Designing a minibinder against a DUF4440 domain-containing protein

A surface made of β-strands poses an awkward chemical problem when oily and charged side chains lie side by side. A binder has to cover the first kind without stranding the second away from water or a partner. The target here, a DUF4440 domain-containing protein, presented such a mixture.

Target sequence: MDIDLIISVINPLHQKADQAFQDKDIETYASIFDYNFEFKGSDAKPVKLRDYKLDIQSLFKNSKSIETSHYRIKSSFEDGMFTEKVARKSVIIKPKLLLLTKKQTIQTEEVYHWKNVNGEWKVMAIEVVLEEKY

The starting design was a helical minibinder of 64 residues: MTRDEIWDLGQAFAEAANAGRFEEAERYALQLLAIIESEGLRLGSYAEIEEFLRERRRQRRAQQ

This is the structural model for those sequences.
């Protein structure tokens, strides 16, 4: 399998998910995740898709606006698994008292594990390996 | 250098390296390494930056 070909298919999926996250569109955002998806945050407590979606919905509810972007640091393809490490920057504007807002910026490094499931590439897991908020 | 400026530099490094623009990528990598060393900053991509620079030095030696 040509890793460049896999990347050409996965890049649009990433872009769809980033746009959906910015649009607070939970169903489109979650469409790239396998039903057995697991998310492991920086404190090493993995959560399954259902709880991950609830966490994202809570973030959407508590945010006035969300911007997110990423770039790929490295990737590999072994045993049917495409694995990539990405750097992500998210800027979240949160409401405060009396029409004030607060900006929170989050930078992470994240490991994505993808598999082709029935002809579709799906994210099986995300692991956050570095997180900085400011 | 601000965290946002470091982000831009990391993105520029990755884009140049992925596009095969290795001299440009090397300049960005050296800047990132200098920041890590001077400020004690931990970047999760430190190992990848070092490996890139090591390979560049090997390539230059092989051309001599």
């Amino acid at each position: 399998m040509d890793i460049d070909l896999i990347i050409s298919v996965i890049n649009p999926l990433h872009q769809k998910a980033d746009q959906a996250f910015q649009d607070k569109d939970i169903e489109t955002y979650a469409s790239i995740f396998d039903y057995n998806f697991e998310f492991k945050g920086s404190d090493a407590k993995p959560v399954k898709l259902r709880d991950y979606k609830l966490d994202i919905q809570s973030l959407f509810k508590n945010s006035k606006s969300i911007e997110t972007s990423h770039y790929r640091i490295k990737s590999s393809f072994e045993d049917g698994m495409f694995t990539e490490k990405v750097a992500r920057k998210s800027v979240i504007i949160k409401p405060k008292l009396l029409l004030l807002t607060k900006k929170q910026t989050i930078q992470t490094e994240e490991v994505y594990h993808w598999k082709n499931v029935n002809g579709e590439w799906k994210v099986m897991a995300i692991e956050v390996v570095l997180e900085e908020k400011y | 250098m601000t965290r946002d400026e470091i982000w831009d530099l990391g993105q520029a490094f990755a884009e140049a390296a992925n596009a095969g623009r290795f001299e440009e990528a090397e300049r960005y990598a050296l800047q990132l390494l200098a920041i890590i060393e001077s400020e004690g900053l931990r970047l999760g991509s430190y190992a990848e930056i070092e490996e890139f620079l090591r390979e560049r030095r090997r390539q230059r030696r092989a051309q001599q």

All the structures and binding effects below were computed, and however reasonable they look, none was measured. Each candidate made two swaps in the best design so far, called the reference. Swaps always refer to the binder, and every residue numbered above 64 belongs to the target.

1. With W7S and G44R, predicted affinity was lower than for the starting design. Trp7, on the binder's first helix, had lain against target residues including Tyr71, Ala87 and Lys89, while Gly44, on the third, made backbone hydrogen bonds to Lys85 and Glu109. The candidate could not be placed reliably. Losing the broad indole ring was a plausible cause, as was crowding by arginine.

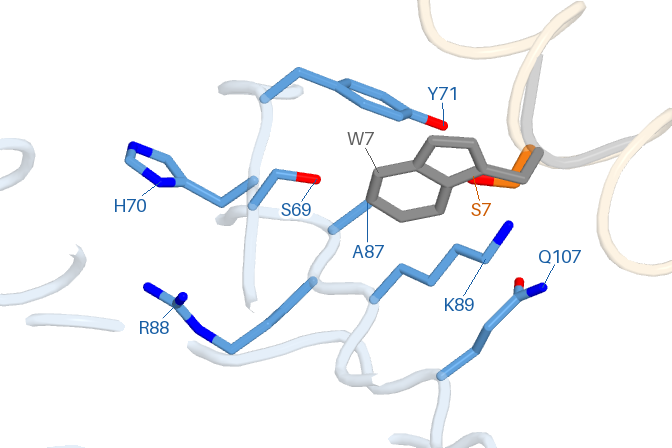
W7S overlaid on the earlier pose, with the old side chain gray, the new one orange and target residues, including Tyr71, Ala87 and Lys89, blue. These views use one predicted model apiece and draw its polar contacts as dashes; some don't hold up in repeat predictions, and the text doesn't count them.

2. D4K and Q11F, both on the first helix, were predicted to impair binding. Asp4 had formed a salt bridge with the target's Lys89 and a hydrogen bond to Tyr134, and Gln11 had rested on Tyr71. No dependable complex emerged, but a lysine facing Lys89 would be expected to turn attraction into repulsion.

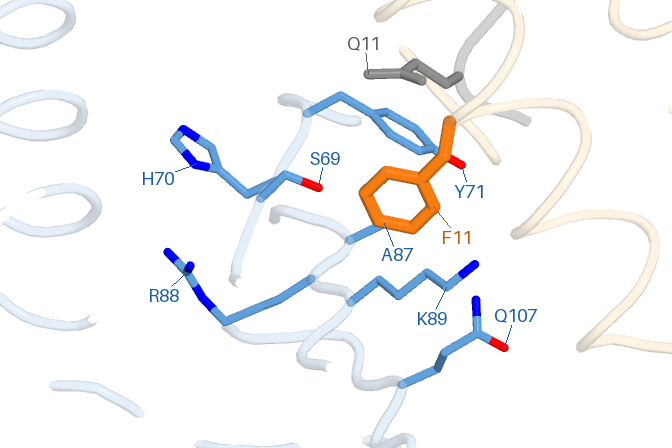
Q11F, shown with target residues including His70, Tyr71 and Lys89.

3. A14E and N18T followed, and predicted affinity fell. Further along the first helix, Ala14 had sat against the target's Tyr71, while Asn18 only grazed Arg72. A charged glutamate may have fitted poorly where a methyl group met the ring, though the new arrangement was too uncertain to tell.

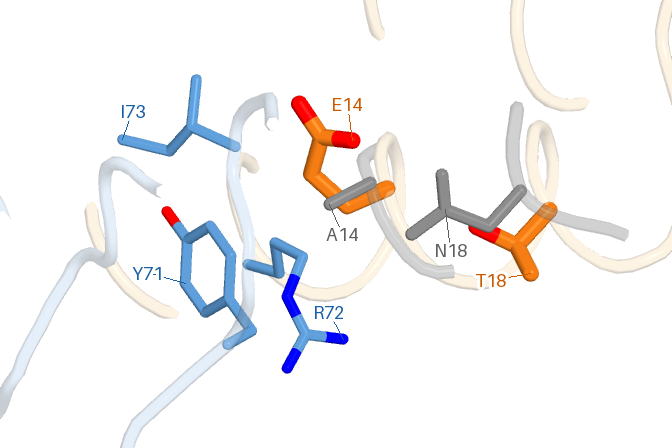
A14E and N18T beside target Tyr71, Arg72 and Ile73.

4. The pairing of R3I with Q11V was expected to hurt. Near the binder's amino terminus, Arg3 had made a salt bridge to the target's Glu132 and leaned on Tyr134. Isoleucine cannot supply that charge, and valine shortened the side chain facing Tyr71. Without a trustworthy structure, neither swap could be singled out.

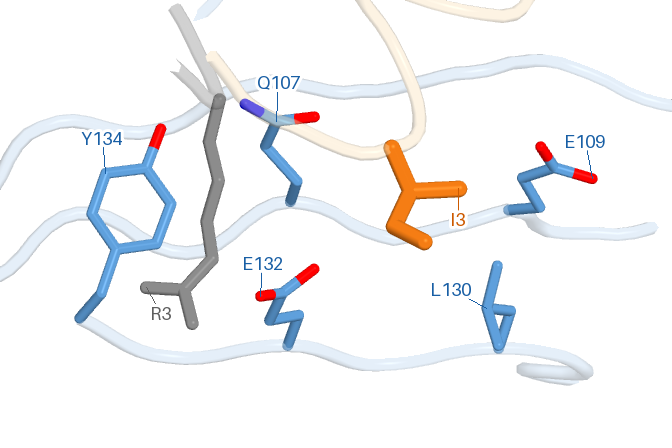
R3I superimposed on the earlier pose, with target residues including Glu132 and Tyr134.

5. For R3K with Q11I, predicted affinity was lower, and the binding geometry was unresolved. Lysine preserved the binder's positive charge at position 3, so that charge alone did not protect this pair. Arginine's forked tip may have mattered at the target's Glu132, or isoleucine may have sat badly against Tyr71.

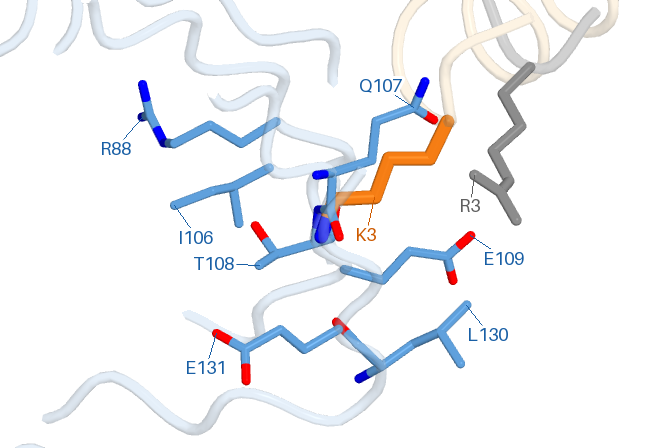
R3K laid onto the earlier pose, with target residues including Gln107, Glu109 and Leu130.

6. L43I and S45E came next, and predicted affinity rose sharply. On the third helix, Ser45 had touched the target's Ile73 and hydrogen-bonded through its backbone to Glu109. Glu45 kept both contacts and also reached Tyr71, adding packing and a hydrogen bond that perhaps outweighed the like charge of nearby Glu109. In the binder's loop, Leu43 had made only glancing contacts, and Ile43 made no lasting ones. Elsewhere, Asn18 gained a hydrogen bond to the backbone of target Arg72, while Asp4 lost its bond to Tyr134 and Gly44 its bond to Lys85. This candidate became the reference.

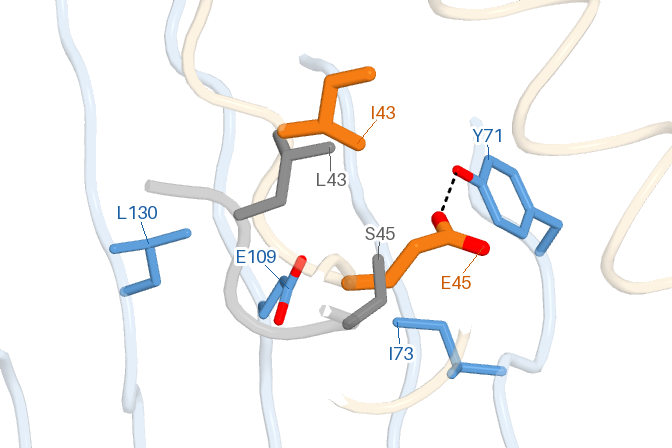
S45E and L43I with target Tyr71, Ile73, Glu109 and Leu130.

7. Under W7E and G10Y, the modelled interface deteriorated badly, leaving no credible placement. Trp7 had covered the target's patch around Tyr71 and Ala87, and a charged glutamate was probably a poor substitute for its ring. Tyrosine also added bulk to the first helix, where Gly10 had merely brushed Tyr71.

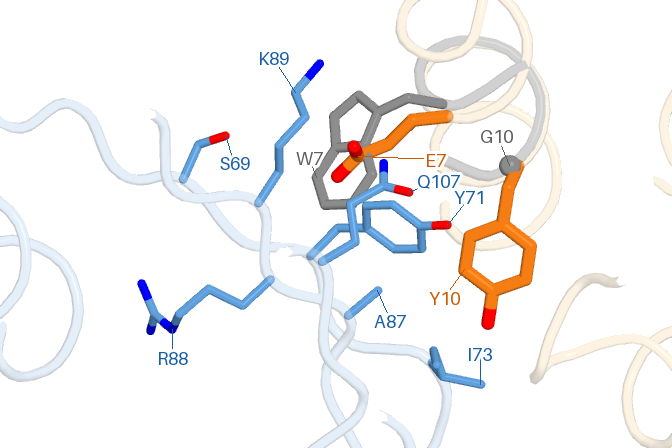
W7E and G10Y overlaid on the earlier pose, with target residues including Tyr71, Ala87 and Lys89.

8. Predicted affinity fell with R3I and E48D. Ile3 still lay against the target's Tyr134 but lacked arginine's salt bridge to Glu132. On the third helix, Asp48 kept the salt bridges that Glu48 had made to Lys74 and Lys85, along with the Ile73 contact, yet it no longer packed against those lysines, presumably for want of one methylene. Either loss could have contributed.

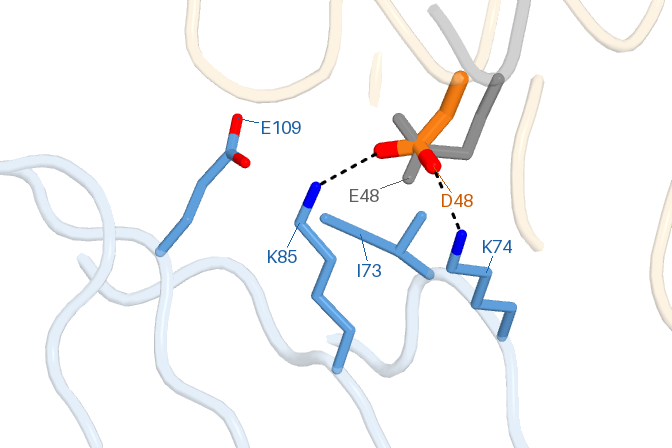
E48D among target Ile73, Lys74, Lys85 and Glu109.

9. Q11E and E45D were expected to hurt severely. Both binder positions had contacted the target's Tyr71, and the candidate found no well-defined position. Aspartate may have been too short to reproduce the contacts of Glu45, while Glu11 put a charge where a neutral amide had met the ring.

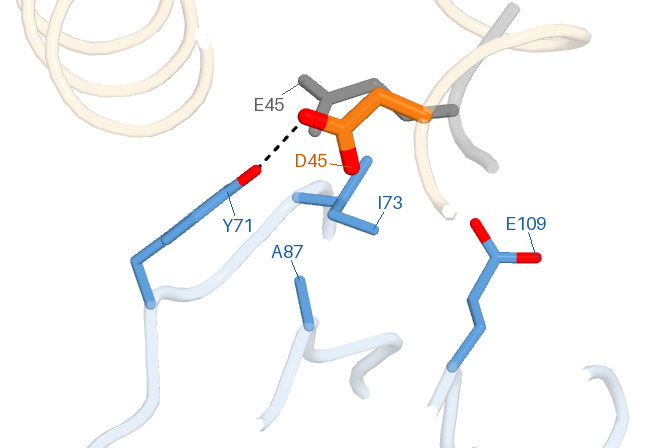
E45D with target Tyr71, Ile73, Ala87 and Glu109.

10. When G44P accompanied E45D, predicted affinity was much lower, and the new contacts could not be established. Gly44 had only skimmed the target in this reference, but proline restricts the backbone and removes its amide hydrogen. That might have disturbed the approach to the target's Glu109, although the shortened side chain at 45 was equally suspect.

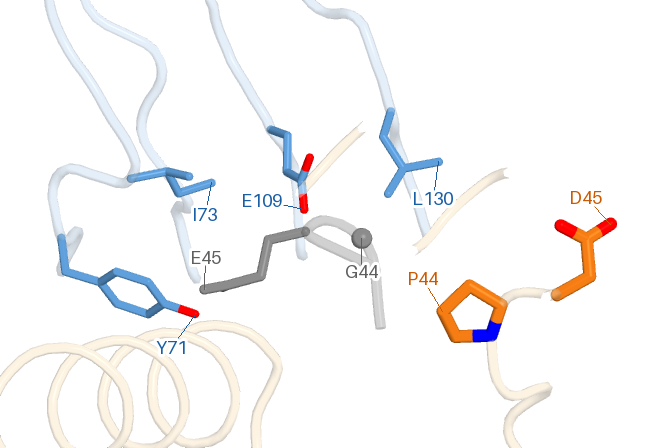
E45D and G44P on the earlier pose, with target Tyr71, Ile73, Glu109 and Leu130.

11. Combining Q11E with E48V made predicted affinity fall steeply. Glu48 had paired with the target's Lys74 and Lys85, which uncharged valine cannot do, and Glu11 again introduced an acid at a position that had faced Tyr71. The model offered no reliable complex to distinguish these explanations.

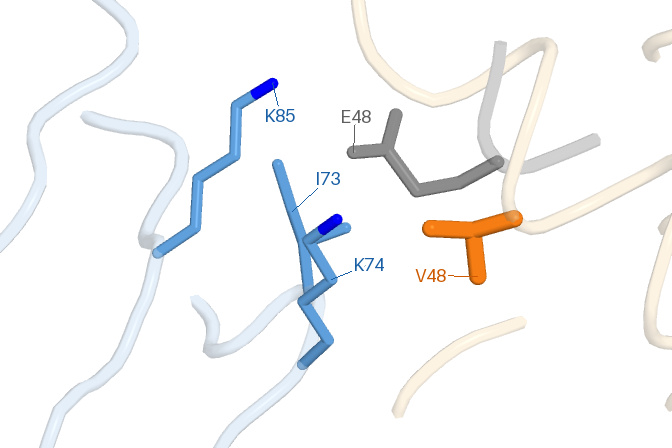
E48V with target Ile73, Lys74 and Lys85.

12. R42L and E45Y left predicted affinity essentially unchanged. Like Glu45, Tyr45 hydrogen-bonded to the target's Tyr71 and packed against it and Ile73. It also rested on Glu109 without a like charge. Loop position 42 barely reached Leu130 either way. The tie suggested that reach mattered more than charge at 45, and the reference was retained.

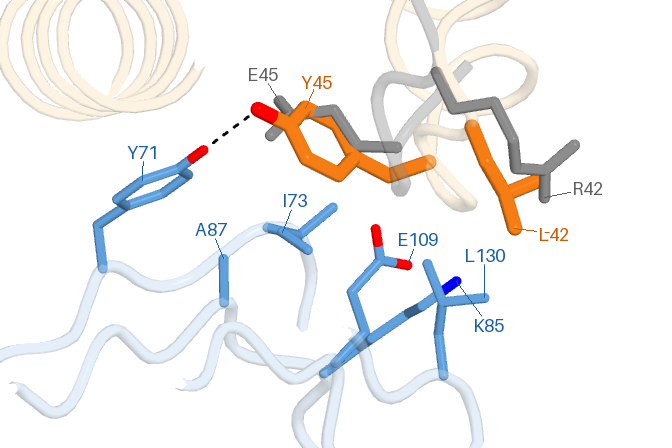
E45Y and R42L with target residues including Tyr71, Ile73, Glu109 and Leu130.

13. With G10R and Y28R, the modelled interface improved greatly. Where Gly10 had offered almost nothing, Arg10 lay against the target's Tyr71, hydrogen-bonded to it and Gln107, and formed a salt bridge with Glu109. Its positive charge may also have eased the closeness of Glu109 to the binder's acids. Position 28, on the second helix, had no stable target contact before or after, making Arg10 the likelier contributor, though it was not tested alone. Both swaps entered the reference.

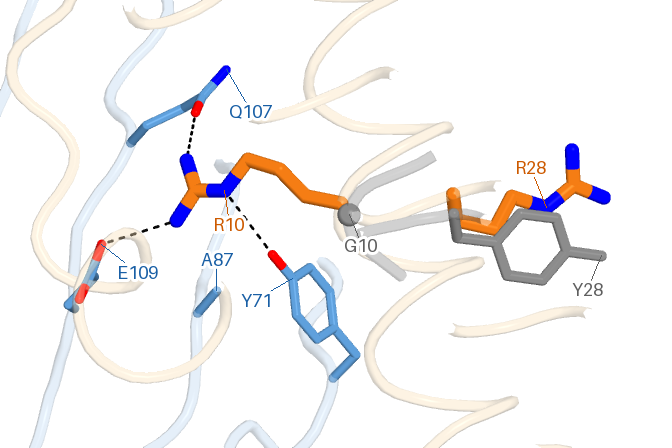
G10R and Y28R with target Tyr71, Ala87, Gln107 and Glu109.

14. Q11V with R42E gave higher predicted affinity and became the reference. Val11 packed against the target's Tyr71 as glutamine had, and position 42 still only grazed Leu130. The binder's Arg3 gained a backbone hydrogen bond to Gln107 and Asp4 settled against Tyr134, while Arg10 and Asn18 lost their bonds to Gln107 and Arg72, respectively. These trades did not clearly explain the gain. Q11V had also appeared in candidate 4, showing that a losing pair need not rule out both its members.

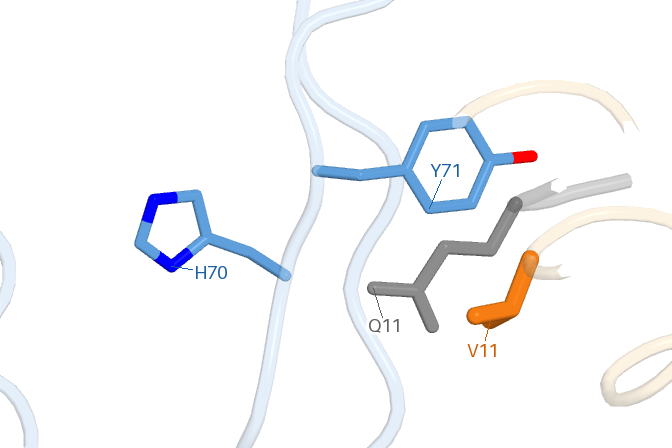
Q11V next to target His70 and Tyr71.

15. D4R and I43Y were predicted to impair binding heavily. Asp4 had held a salt bridge to the target's Lys89, plus a hydrogen bond and packing with Tyr134. Arg4 kept only a faint contact with Lys89, and the binder's Trp7 lost its packing against Gln107. Tyr43 stayed as peripheral as isoleucine, so the charge reversal seemed the more probable cause.

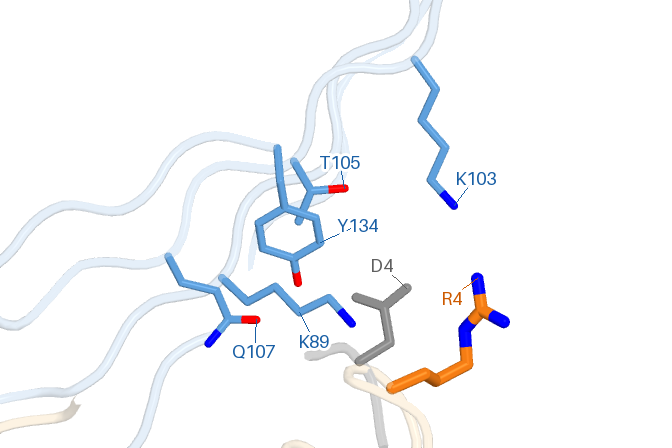
D4R with target residues including Lys89, Gln107 and Tyr134.

16. After I43V and E48P, the modelled interface deteriorated. Pro48 gave up glutamate's salt bridges to the target's Lys74 and Lys85 and scarcely met Ile73, while Val43 remained marginal. The binder's Glu45 also lost its backbone hydrogen bond to Glu109, possibly because proline distorted the third helix.

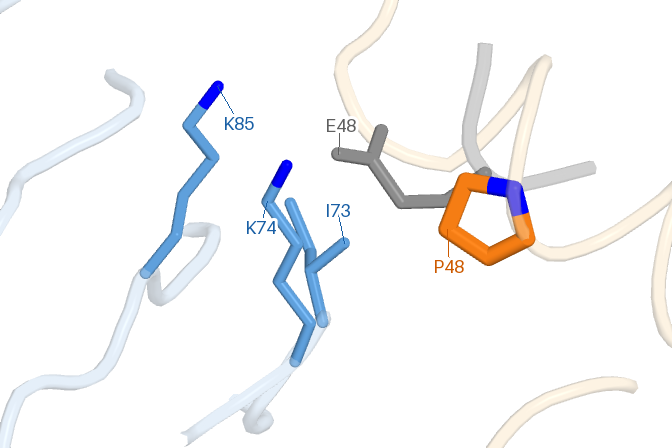
E48P beside target Ile73, Lys74 and Lys85.

The best design overall was candidate 14, which carried G10R, Q11V, Y28R, R42E, L43I and S45E. Its interface was modelled with confidence, and its predicted affinity was far higher than that of the start.

Final sequence: MTRDEIWDLRVAFAEAANAGRFEEAERRALQLLAIIESEGLEIGEYAEIEEFLRERRRQRRAQQ

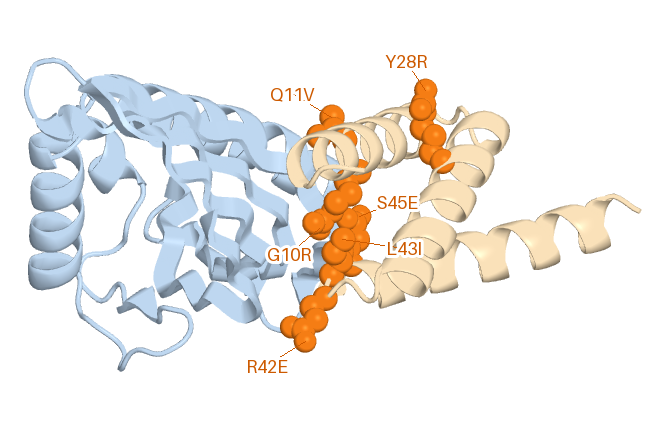
The whole final complex, with the target pale blue, the binder pale orange and side chains that differ from the start as orange spheres.

Against this target, the predictions favored surrounding Tyr71 and answering the charges nearby. On the binder's first helix, that meant a broad aromatic ring at 7, an arginine at 10 reaching both Tyr71 and Glu109, and compact nonpolar side chains at 11 and 14. Arg3 and Asp4 complemented the target's Glu132 and Lys89. On the third helix, the preferred designs kept glycine at 44, used glutamate or tyrosine at 45 to span Tyr71 and Ile73, and offered Glu48 to Lys74 and Lys85. Binder positions 28, 42 and 43 made little direct contact.

The predictions disfavored candidates that replaced Trp7 or Arg3, put a positive charge at 4 or an acid at 11 or 14, shortened the glutamates at 45 or 48, or brought proline into the third helix. Because every swap came with a partner, each of these preferences remains an inference.